User: The target is the PRC barrel domain of ribosome maturation factor RimM from Photobacterium profundum: GEEFYWRELYGMSVVTTEGYDLGKVTDILETGSNDVLVVKANLKDAFGQKERLIPFLDEQVIKSIDRTAQRIEVDWDPGF

The starting binder is an antibody Fv: VH: QVQLQESGPGLVKPSETLSLTCTVSGFSVTGHPLHWVRQAPGKGLEWLGVILGPYGTIYNTPFTSRLTISVDTSKNQFSLKLSSVTAADTAVYYCAREIQGAFAHWGQGTLVTVSS VL: EIVLTQSPDFQSVTPKEKVTITCRASQSVDDYLHWYQQKPDQSPKLLIKHASTLESGIPSRFSGSGSGTDFTLTINSLEAEDAATYYCQQSDRGRYTFGQGTKLEIK

Predicted complex (target, then binder):
């Protein structure tokens, strides 16, 4: 089910389509409309972020999920 | 030069939909998380929800069934709709811009009274 | 839900004195805790971000400290213009809550 799929995302690296490493998934906010990935930024993040909230919107934001590489590719502005 | 300004009707009848718009300037409406916060007369601040550019929303749990936040990028505006209002929804409504978790910039607020 | 409980609810204070206001979170929010000042009929104004970072333009008599669950806002040498209501707010992991507020009045 969705809970099983949800657990697979924890710990995955989140990288933008332009190659920027946004950090790792540490939590998922489940809502009535869209889920949101909570992504903990790397310690020396170039944009000064500690945490990013990335809507789990297939095709619009989430571009691919690679289970082998443990990586999620997103269309996201790292400075947001 | 960063500015936010709320607009909309100051009086709404019970059971109807409260509708507000925040017009922003000095930044793009899709460039930062944007929030609605309200304050009932004589009471504290209550967070309602956030829009994450054109992509998604997070609503405070009590409002998930009644609240819609949306963005209009062509007008550099975002808006709030709160359905089925009662007297308990009477409040000053603020829009606010978040910078890394903190609400750094606020609109002046607009009072909405829910009354017959 | 993360509940923020401020103490005291109300305090009457004398100018030039040091004032402390506390905010306790029901669970850890790391340093994602921010402080605001609100004067009557005005919008809130950000004072302190991330527990201890003073926002630009805020007088240095304001300071913040704490992490995790226990946070303090301090006003050193209170001035008459500091009469206001003060709120803490947390932003950890996409949940945003405010404390109930602390009203400061000048004697």
């Amino acid at each position: 089910g969705e809970e099983f799929y949800w657990r697979e995302l924890y710990g995955m690296s989140v990288v933008t389509t332009e190659g920027y490493d946004l950090g790792k998934v540490t939590d998922i906010l489940e809502t009535g409309s869209n889920d949101v990935l909570v992504v903990k930024a790397n310690l020396k993040d170039a944009f000064g972020q500690k945490e990013r909230l990335i809507p789990f919107l297939d095709e619009q934001v989430i571009k691919s999920i690679d289970r082998t590489a443990q990586r999620i590719e997103v269309d996201w502005d790292p400075g947001f | 030069q960063v500015q936010l300004q709320e607009s909309g009707p100051g009086l709404v009848k019970p059971s109807e939909t409260l509708s507000l718009t925040c017009t922003v300037s000095g930044f793009s409406v899709t460039g930062h998380p944007l929030h609605w916060v309200r304050q009932a007369p004589g009471k504290g601040l209550e967070w309602l929800g956030v829009i994450l550019g054109p992509y998604g929303t997070i609503y405070n749990t009590p409002f998930t069934s009644r609240l819609t936040i949306s963005v209009d990028t062509s007008k550099n505006q975002f808006s709030l709709k709160l359905s089925s209002v009662t007297a308990a929804d009477t409040a000053v409504y603020y829009c606010a811009r978040e910078i890394q978790g903190a609400f750094a910039h606020w609109g002046q607020g607009t009072l909405v009274t829910v009354s017959s | 839900e993360i509940v923020l409980t401020q103490s005291p609810d109300f305090q009457s204070v004398t100018p030039k004195e040091k004032v402390t206001i506390t905010c306790r979170a029901s669970q850890s929010v790391d340093d994602y805790l921010h402080w605001y000042q609100q004067k009557p009929d005005q919008s809130p104004k950000l004072l302190i971000k991330h527990a201890s970072t003073l926002e630009s333009g805020i007088p240095s008599r304001f300071s913040g400290s704490g992490s995790g669950t226990d946070f303090t806002l301090t006003i050193n040498s209170l001035e008459a213009e500091d009469a206001a209501t003060y709120y803490c707010q947390q932003s950890d992991r996409g949940r945003y809550t405010f404390g109930q507020g602390t009203k400061l009045e000048i004697k």

Where does it sit?

Advisor: The structures are predictions, and every statement about binding is drawn from them, with nothing measured. H: and L: mark the binder's heavy and light chains, target residues have no prefix, and numbering is sequential along each chain.

The heavy chain covers a hydrophobic patch: H:P33 meets F80, H:L52 lies against L53, P55 and F80, and H:Y55 against P55, L57 and V61. The light chain faces charged residues, with salt bridges from L:D31 to K50 and from L:R93 to D27.

User: What do H:G31N and L:D92F do as a first step?

Advisor: The pair is predicted to bind better and becomes the baseline, the best design so far, on which further replacements are made. In CDR-L3, L:D92 puts a negative charge near E51, whereas phenylalanine is neutral and only grazes it. Position H:31 skims F80 either way. Relief of charge repulsion is a plausible cause, though neither replacement is tested alone.

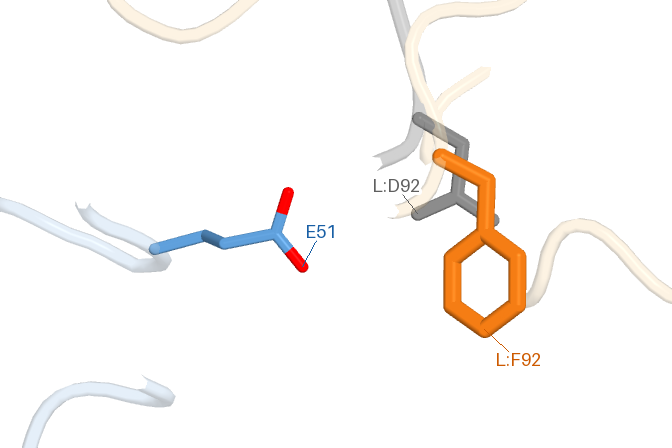
L:D92F beside E51, with the old side chain gray, the new one orange and target residues blue. In every panel, a dashed line is a polar contact in that particular model; the text counts only contacts that most of the models share.

User: What about H:N31S with H:T57S?

Advisor: This design ranks lower, so the baseline stays. In CDR-H2, H:T57 has a hydrogen bond to S33 and a backbone hydrogen bond to N34. Serine keeps the hydroxyl but lacks the methyl group, and holds no lasting contact. H:S31 merely brushes G79 and F80. The lost bonds may matter in this baseline, but the two effects cannot be separated.

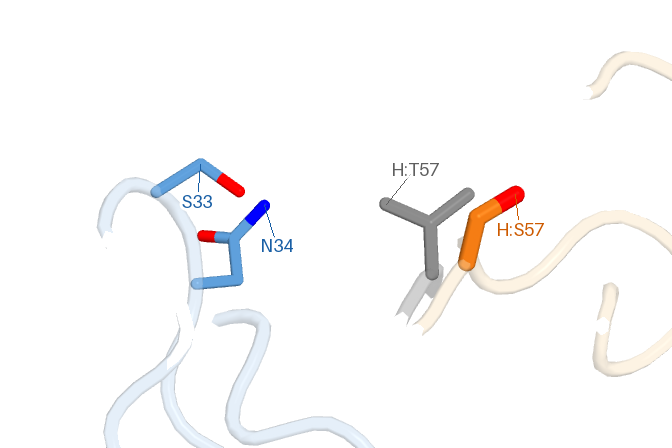
H:T57S with target residues S33 and N34.

User: And H:L52V together with L:R95W?

Advisor: They are predicted to bind far worse and are dropped. In the baseline, H:L52 nestles among V36, L53, P55 and F80, while L:R95 rests on L29. The variant cannot be placed reliably on the target, so its contacts are unknown. Valine may be too short for the patch, tryptophan too bulky for its spot, or both.

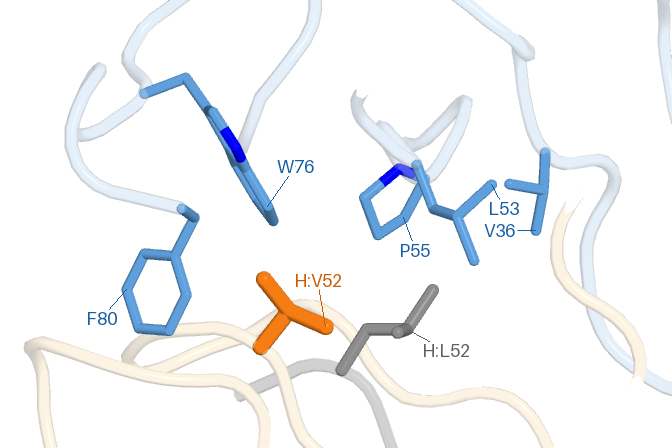
H:L52V with V36, L53, P55, W76 and F80.

User: How does H:H32M fare?

Advisor: It ranks slightly lower and is not kept. This CDR-H1 histidine hardly reaches F80, and methionine only skims G79 and F80. Elsewhere H:I58 leaves L29, but the contacts offer no clear explanation.

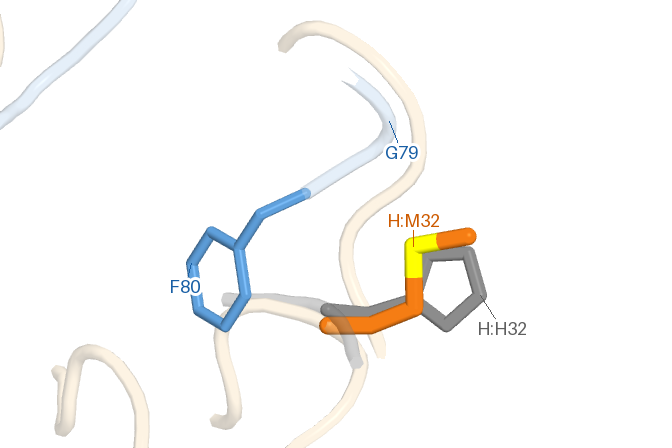
H:H32M near G79 and F80.

User: What happens with L:Y32L?

Advisor: It is predicted to bind far more tightly and becomes the baseline. In CDR-L1, leucine lies against K50 and E51, as tyrosine does. The contact changes are in the heavy chain: H:Y55 gains P55, V61 and W76, while H:L52 loses L53 and H:T57 loses its hydrogen bonds to S33 and N34. The smaller side chain may let the Fv settle differently, seating H:Y55 better on the hydrophobic patch.

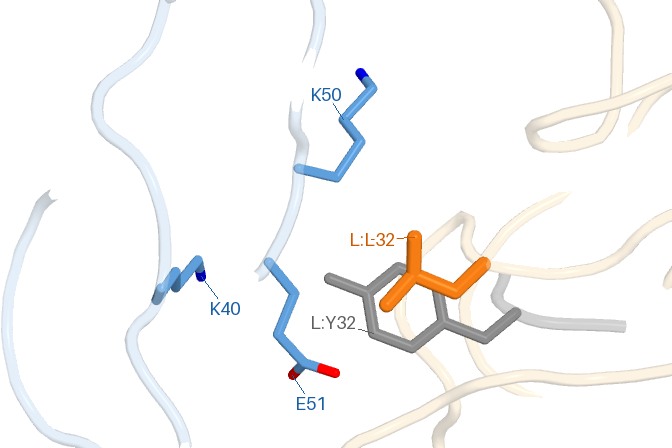
L:Y32L with K40, K50 and E51.

User: What do H:T30I and L:S91N bring?

Advisor: The design ranks about the same, and neither is carried forward. Before and after, H:30 is only in glancing contact with F80, as L:91 is with E51. H:I58 loses L29 and V36, and L:R93 loses T26, at no evident cost.

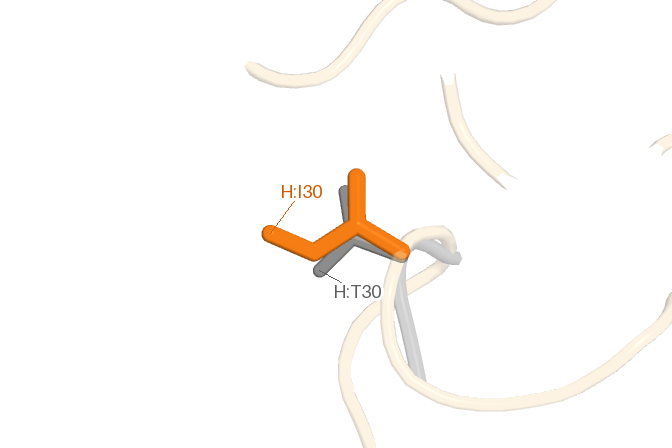
H:T30I, with no target residue near enough to draw.

User: Suppose the step is H:T57A plus L:R93K.

Advisor: Predicted binding is essentially unchanged, and so the baseline stands. Lysine preserves the arginine's salt bridge to D27, its packing against D27 and V38, and the backbone hydrogen bond to E51, missing only T26. Either long, positive side chain seems to serve. In this baseline H:T57 just brushes T31, as alanine does, so it probably has little to lose.

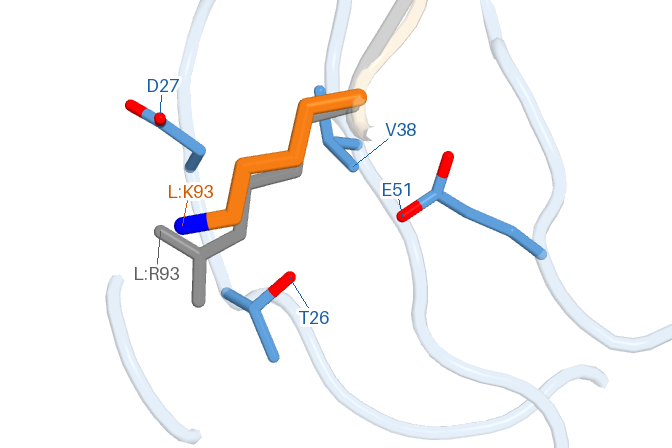
L:R93K with T26, D27, V38 and E51.

User: How does H:N31Y compare?

Advisor: It ranks about level with the baseline, which keeps its asparagine. Both side chains stay at the fringe of G79 and F80, so the aromatic ring finds no new packing.

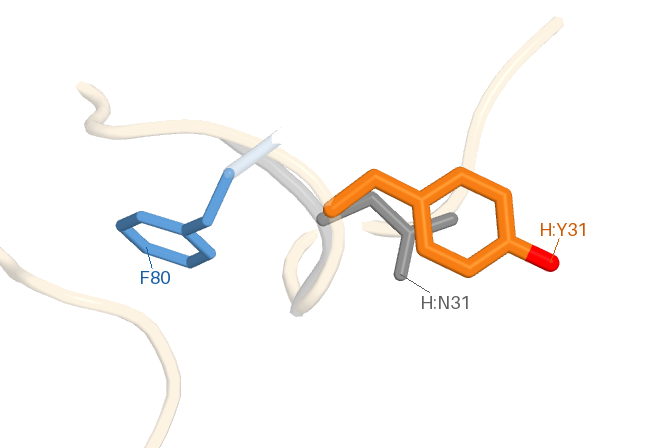
H:N31Y near F80.

User: And L:R93L?

Advisor: That variant is predicted to bind more weakly and is set aside. Leucine retains the backbone hydrogen bond to E51 but loses the D27 salt bridge and the packing against T26, D27 and V38. Since lysine is tolerated, the position appears to need reach and a positive charge to pair with the aspartate.

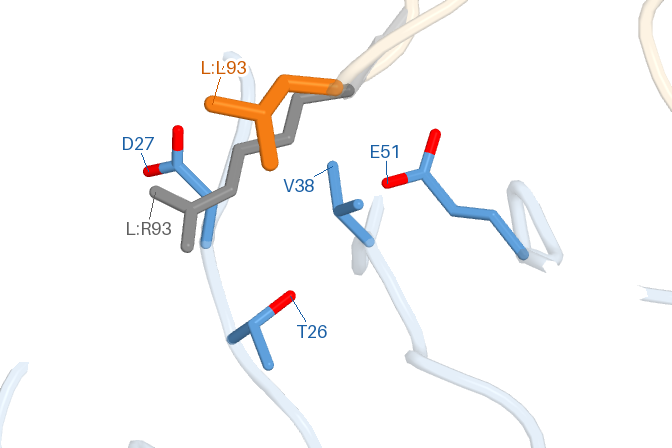
L:R93L with T26, D27, V38 and E51.

User: What does H:H32S do?

Advisor: It makes no real difference to the ranking and is not adopted at this step. Histidine grazes G79 and F80, and the smaller serine only F80. H:L52 regains L53, without apparent benefit.

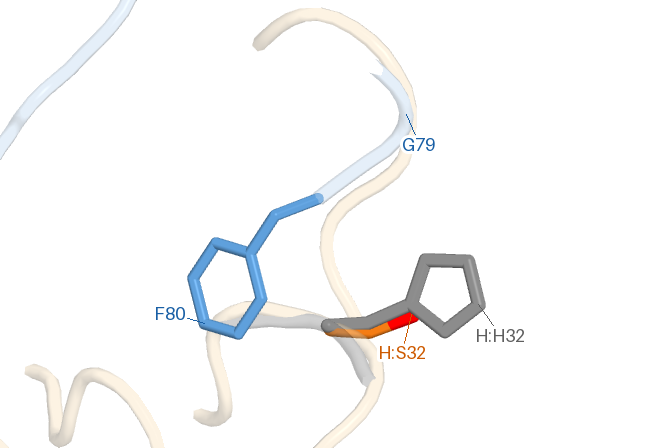
H:H32S near G79 and F80.

User: And H:H32Q at the same position?

Advisor: It is predicted to bind about as well as the baseline, which stays. Glutamine is as marginal to G79 and F80 as histidine. H:I58 again gives up L29 and V36, suggesting that those contacts count for little.

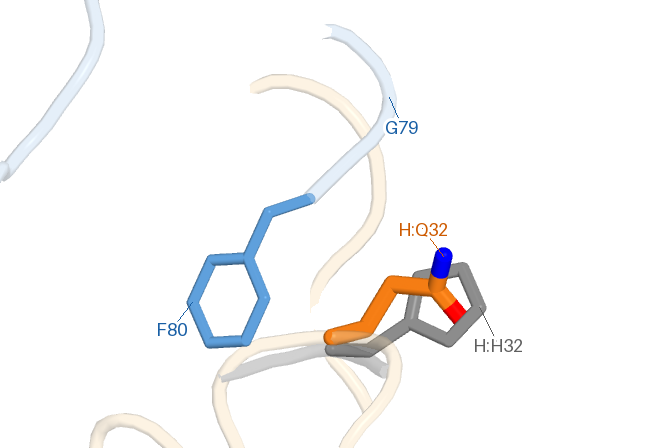
H:H32Q near G79 and F80.

User: What is the effect of L:D31W?

Advisor: The design ranks lower, so aspartate remains. L:D31 in CDR-L1 forms a salt bridge with K50, while tryptophan finds no stable partner. The neighboring bridge from L:D30 to K40 disappears too. These target lysines seem to favor acidic partners, and a large neutral ring cannot supply that charge.

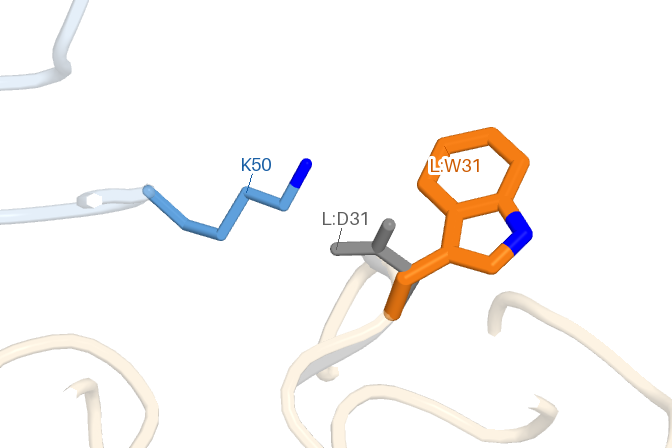
L:D31W with K50.

User: How about H:Q100T with L:H50Y?

Advisor: Together they are predicted to bind worse, and both are discarded. In CDR-H3, H:Q100 hydrogen-bonds to the backbone of F47 and rests on G48. The shorter threonine instead bonds to Q49 and lies against Q49 and K50. In CDR-L2, either ring at L:50 contacts K50. Losing glutamine's reach to the target backbone may be the cost, but the tyrosine could also contribute.

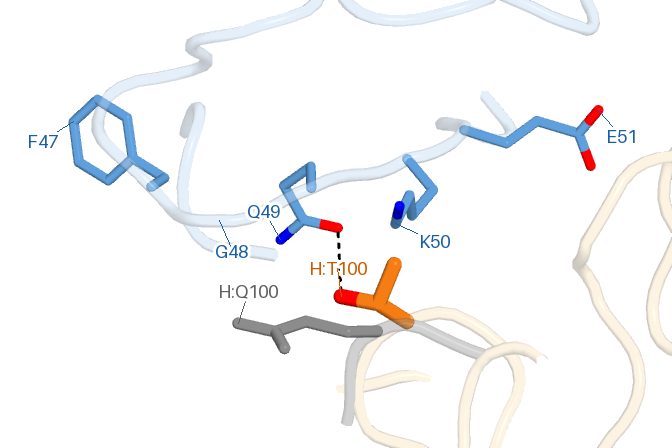
H:Q100T with F47, G48, Q49, K50 and E51.

User: What if H:H32S is combined with H:G56V?

Advisor: The combination ranks slightly higher, and both enter the baseline. H:G56 in CDR-H2 scarcely reaches P55, whereas valine's branched side chain fits against T31, N34, V36 and P55. H:L52 regains L53 and H:Y55 adds a backbone hydrogen bond to N34, while H:I58 loses L29 and V36. H:S32 stays peripheral and is neutral alone, so the small gain probably comes from valine filling space that glycine leaves empty.

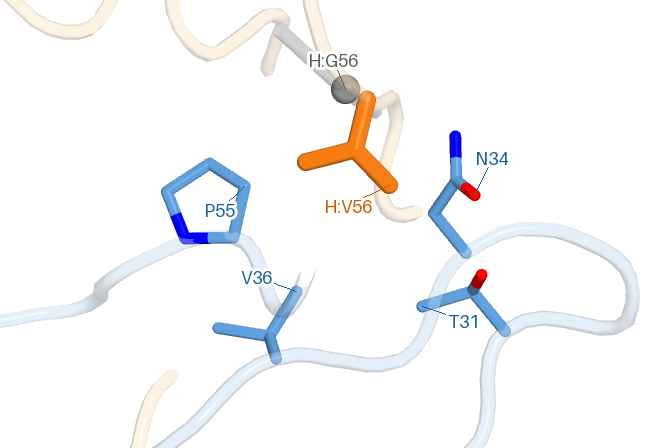
H:G56V with T31, N34, V36 and P55.

User: What comes of H:P33Q?

Advisor: It is predicted to bind more weakly, so proline stays. Both residues contact F80 from CDR-H1, but with glutamine H:L52 loses V36, P55 and F80, while H:N31 and H:Y55 pick up F80. Proline's compact, rigid ring may hold an arrangement that lets H:L52 sit properly.

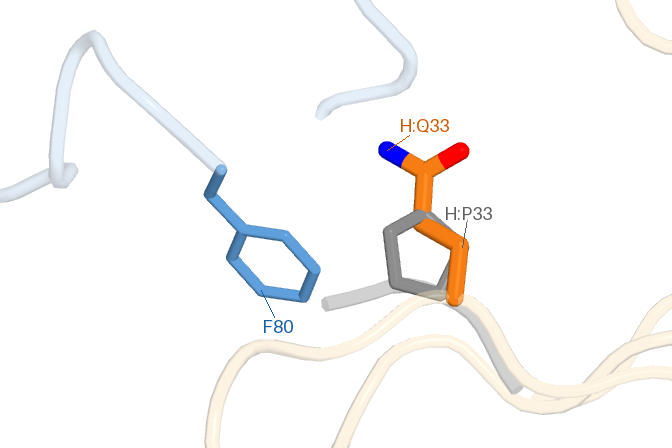
H:P33Q with F80.

User: And H:P33R alongside H:A102V?

Advisor: This pair ranks lower and is not kept. Arginine trades the F80 contact for packing against L53 and a hydrogen bond to the E51 backbone. H:L52 loses V36 and P55, and H:Y55 its bond to N34. Position H:102 has no persistent target contact with either residue. Removing the proline is the likelier cause, though an indirect effect of valine remains possible.

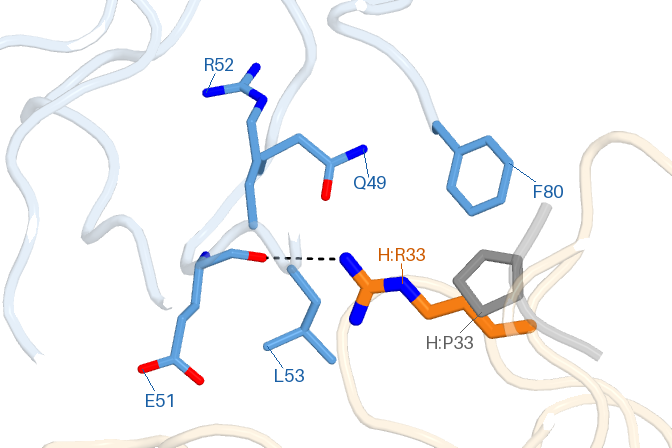
H:P33R with Q49, E51, R52, L53 and F80.

User: What about H:P33Q with L:F92S?

Advisor: The design is predicted to bind far worse, leaving the baseline as it is. Glutamine keeps contact with F80 and hydrogen-bonds to its backbone, but H:L52 comes away from V36, L53 and P55. The drop exceeds that of H:P33Q alone, which suggests that L:F92 contributes, at least in this setting. Its contacts do not show how, since phenylalanine and serine both only graze E51.

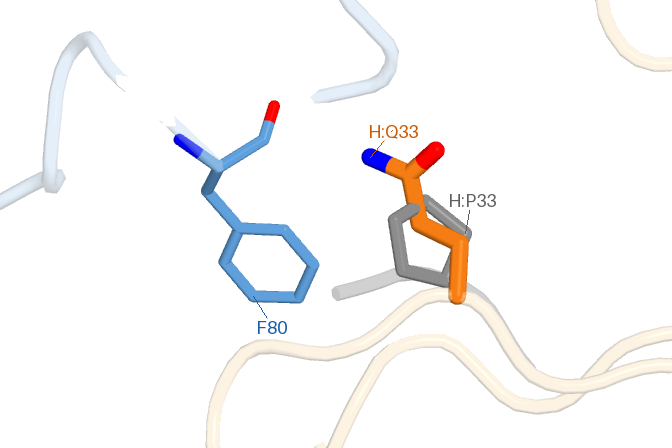
H:P33Q beside F80.

User: How does H:Y55W do?

Advisor: It ranks about the same, and tyrosine is retained. Tryptophan keeps the backbone hydrogen bond to N34 and the contacts with P55, L57 and W76, exchanging Q60 and V61 for F80. H:L52 loses V36, L53 and P55. The larger ring may make up for that by covering hydrophobic surface itself.

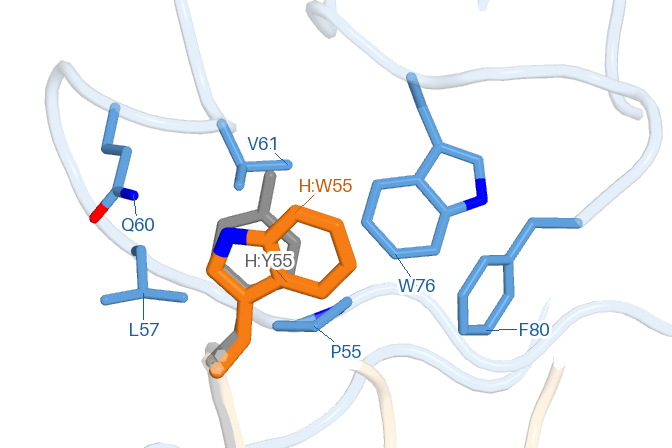
H:Y55W with P55, L57, Q60, V61, W76 and F80.

User: And L:R95L?

Advisor: Predicted binding hardly moves, and the baseline keeps arginine. L:R95 in CDR-L3 forms a salt bridge with D27, while leucine makes no lasting contact. H:Y55 and H:V56 also lose their links to N34, and H:L52 loses L53. The bridge may be dispensable because L:R93 already pairs with D27.

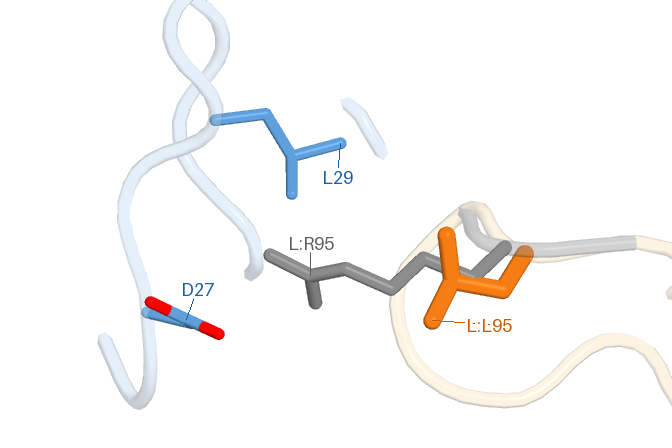
L:R95L with D27 and L29.

User: Which design is best overall?

Advisor: The one carrying H:G31N, H:H32S, H:G56V, L:Y32L and L:D92F, which is predicted to bind far better than the start and has a confidently modelled interface: VH: QVQLQESGPGLVKPSETLSLTCTVSGFSVTNSPLHWVRQAPGKGLEWLGVILGPYVTIYNTPFTSRLTISVDTSKNQFSLKLSSVTAADTAVYYCAREIQGAFAHWGQGTLVTVSS VL: EIVLTQSPDFQSVTPKEKVTITCRASQSVDDLLHWYQQKPDQSPKLLIKHASTLESGIPSRFSGSGSGTDFTLTINSLEAEDAATYYCQQSFRGRYTFGQGTKLEIK

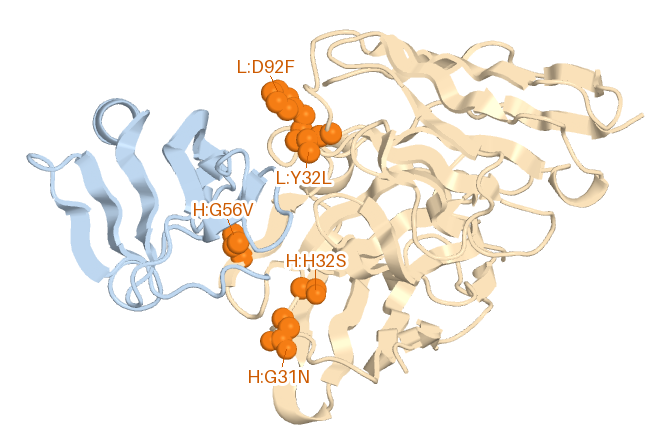
The whole final complex, with the target pale blue, the binder pale orange and side chains that differ from the start as orange spheres.

User: What does this target want from a binder?

Advisor: On the hydrophobic patch around V36, L53, P55, W76 and F80, the predictions favor proline at H:33, leucine at H:52, an aromatic ring at H:55 and, modestly, valine at H:56. The case for H:L52 rests on its contacts and a paired replacement.

On the charged side, they favor aspartate at L:31 facing K50 and arginine or lysine at L:93 facing D27. L:D30 pairs with K40, though it is never varied. Leucine is strongly preferred to tyrosine at L:32. Paired steps also point to phenylalanine at L:92 near E51 and glutamine at H:100 reaching the F47 backbone.

The predictions argue against long polar residues at H:33 and against trading the charges at L:31 or L:93 for hydrophobic bulk. They show little to gain from the replacements tried at H:30 to H:32, on the rim of the site, and little dependence on the extra salt bridge from L:95.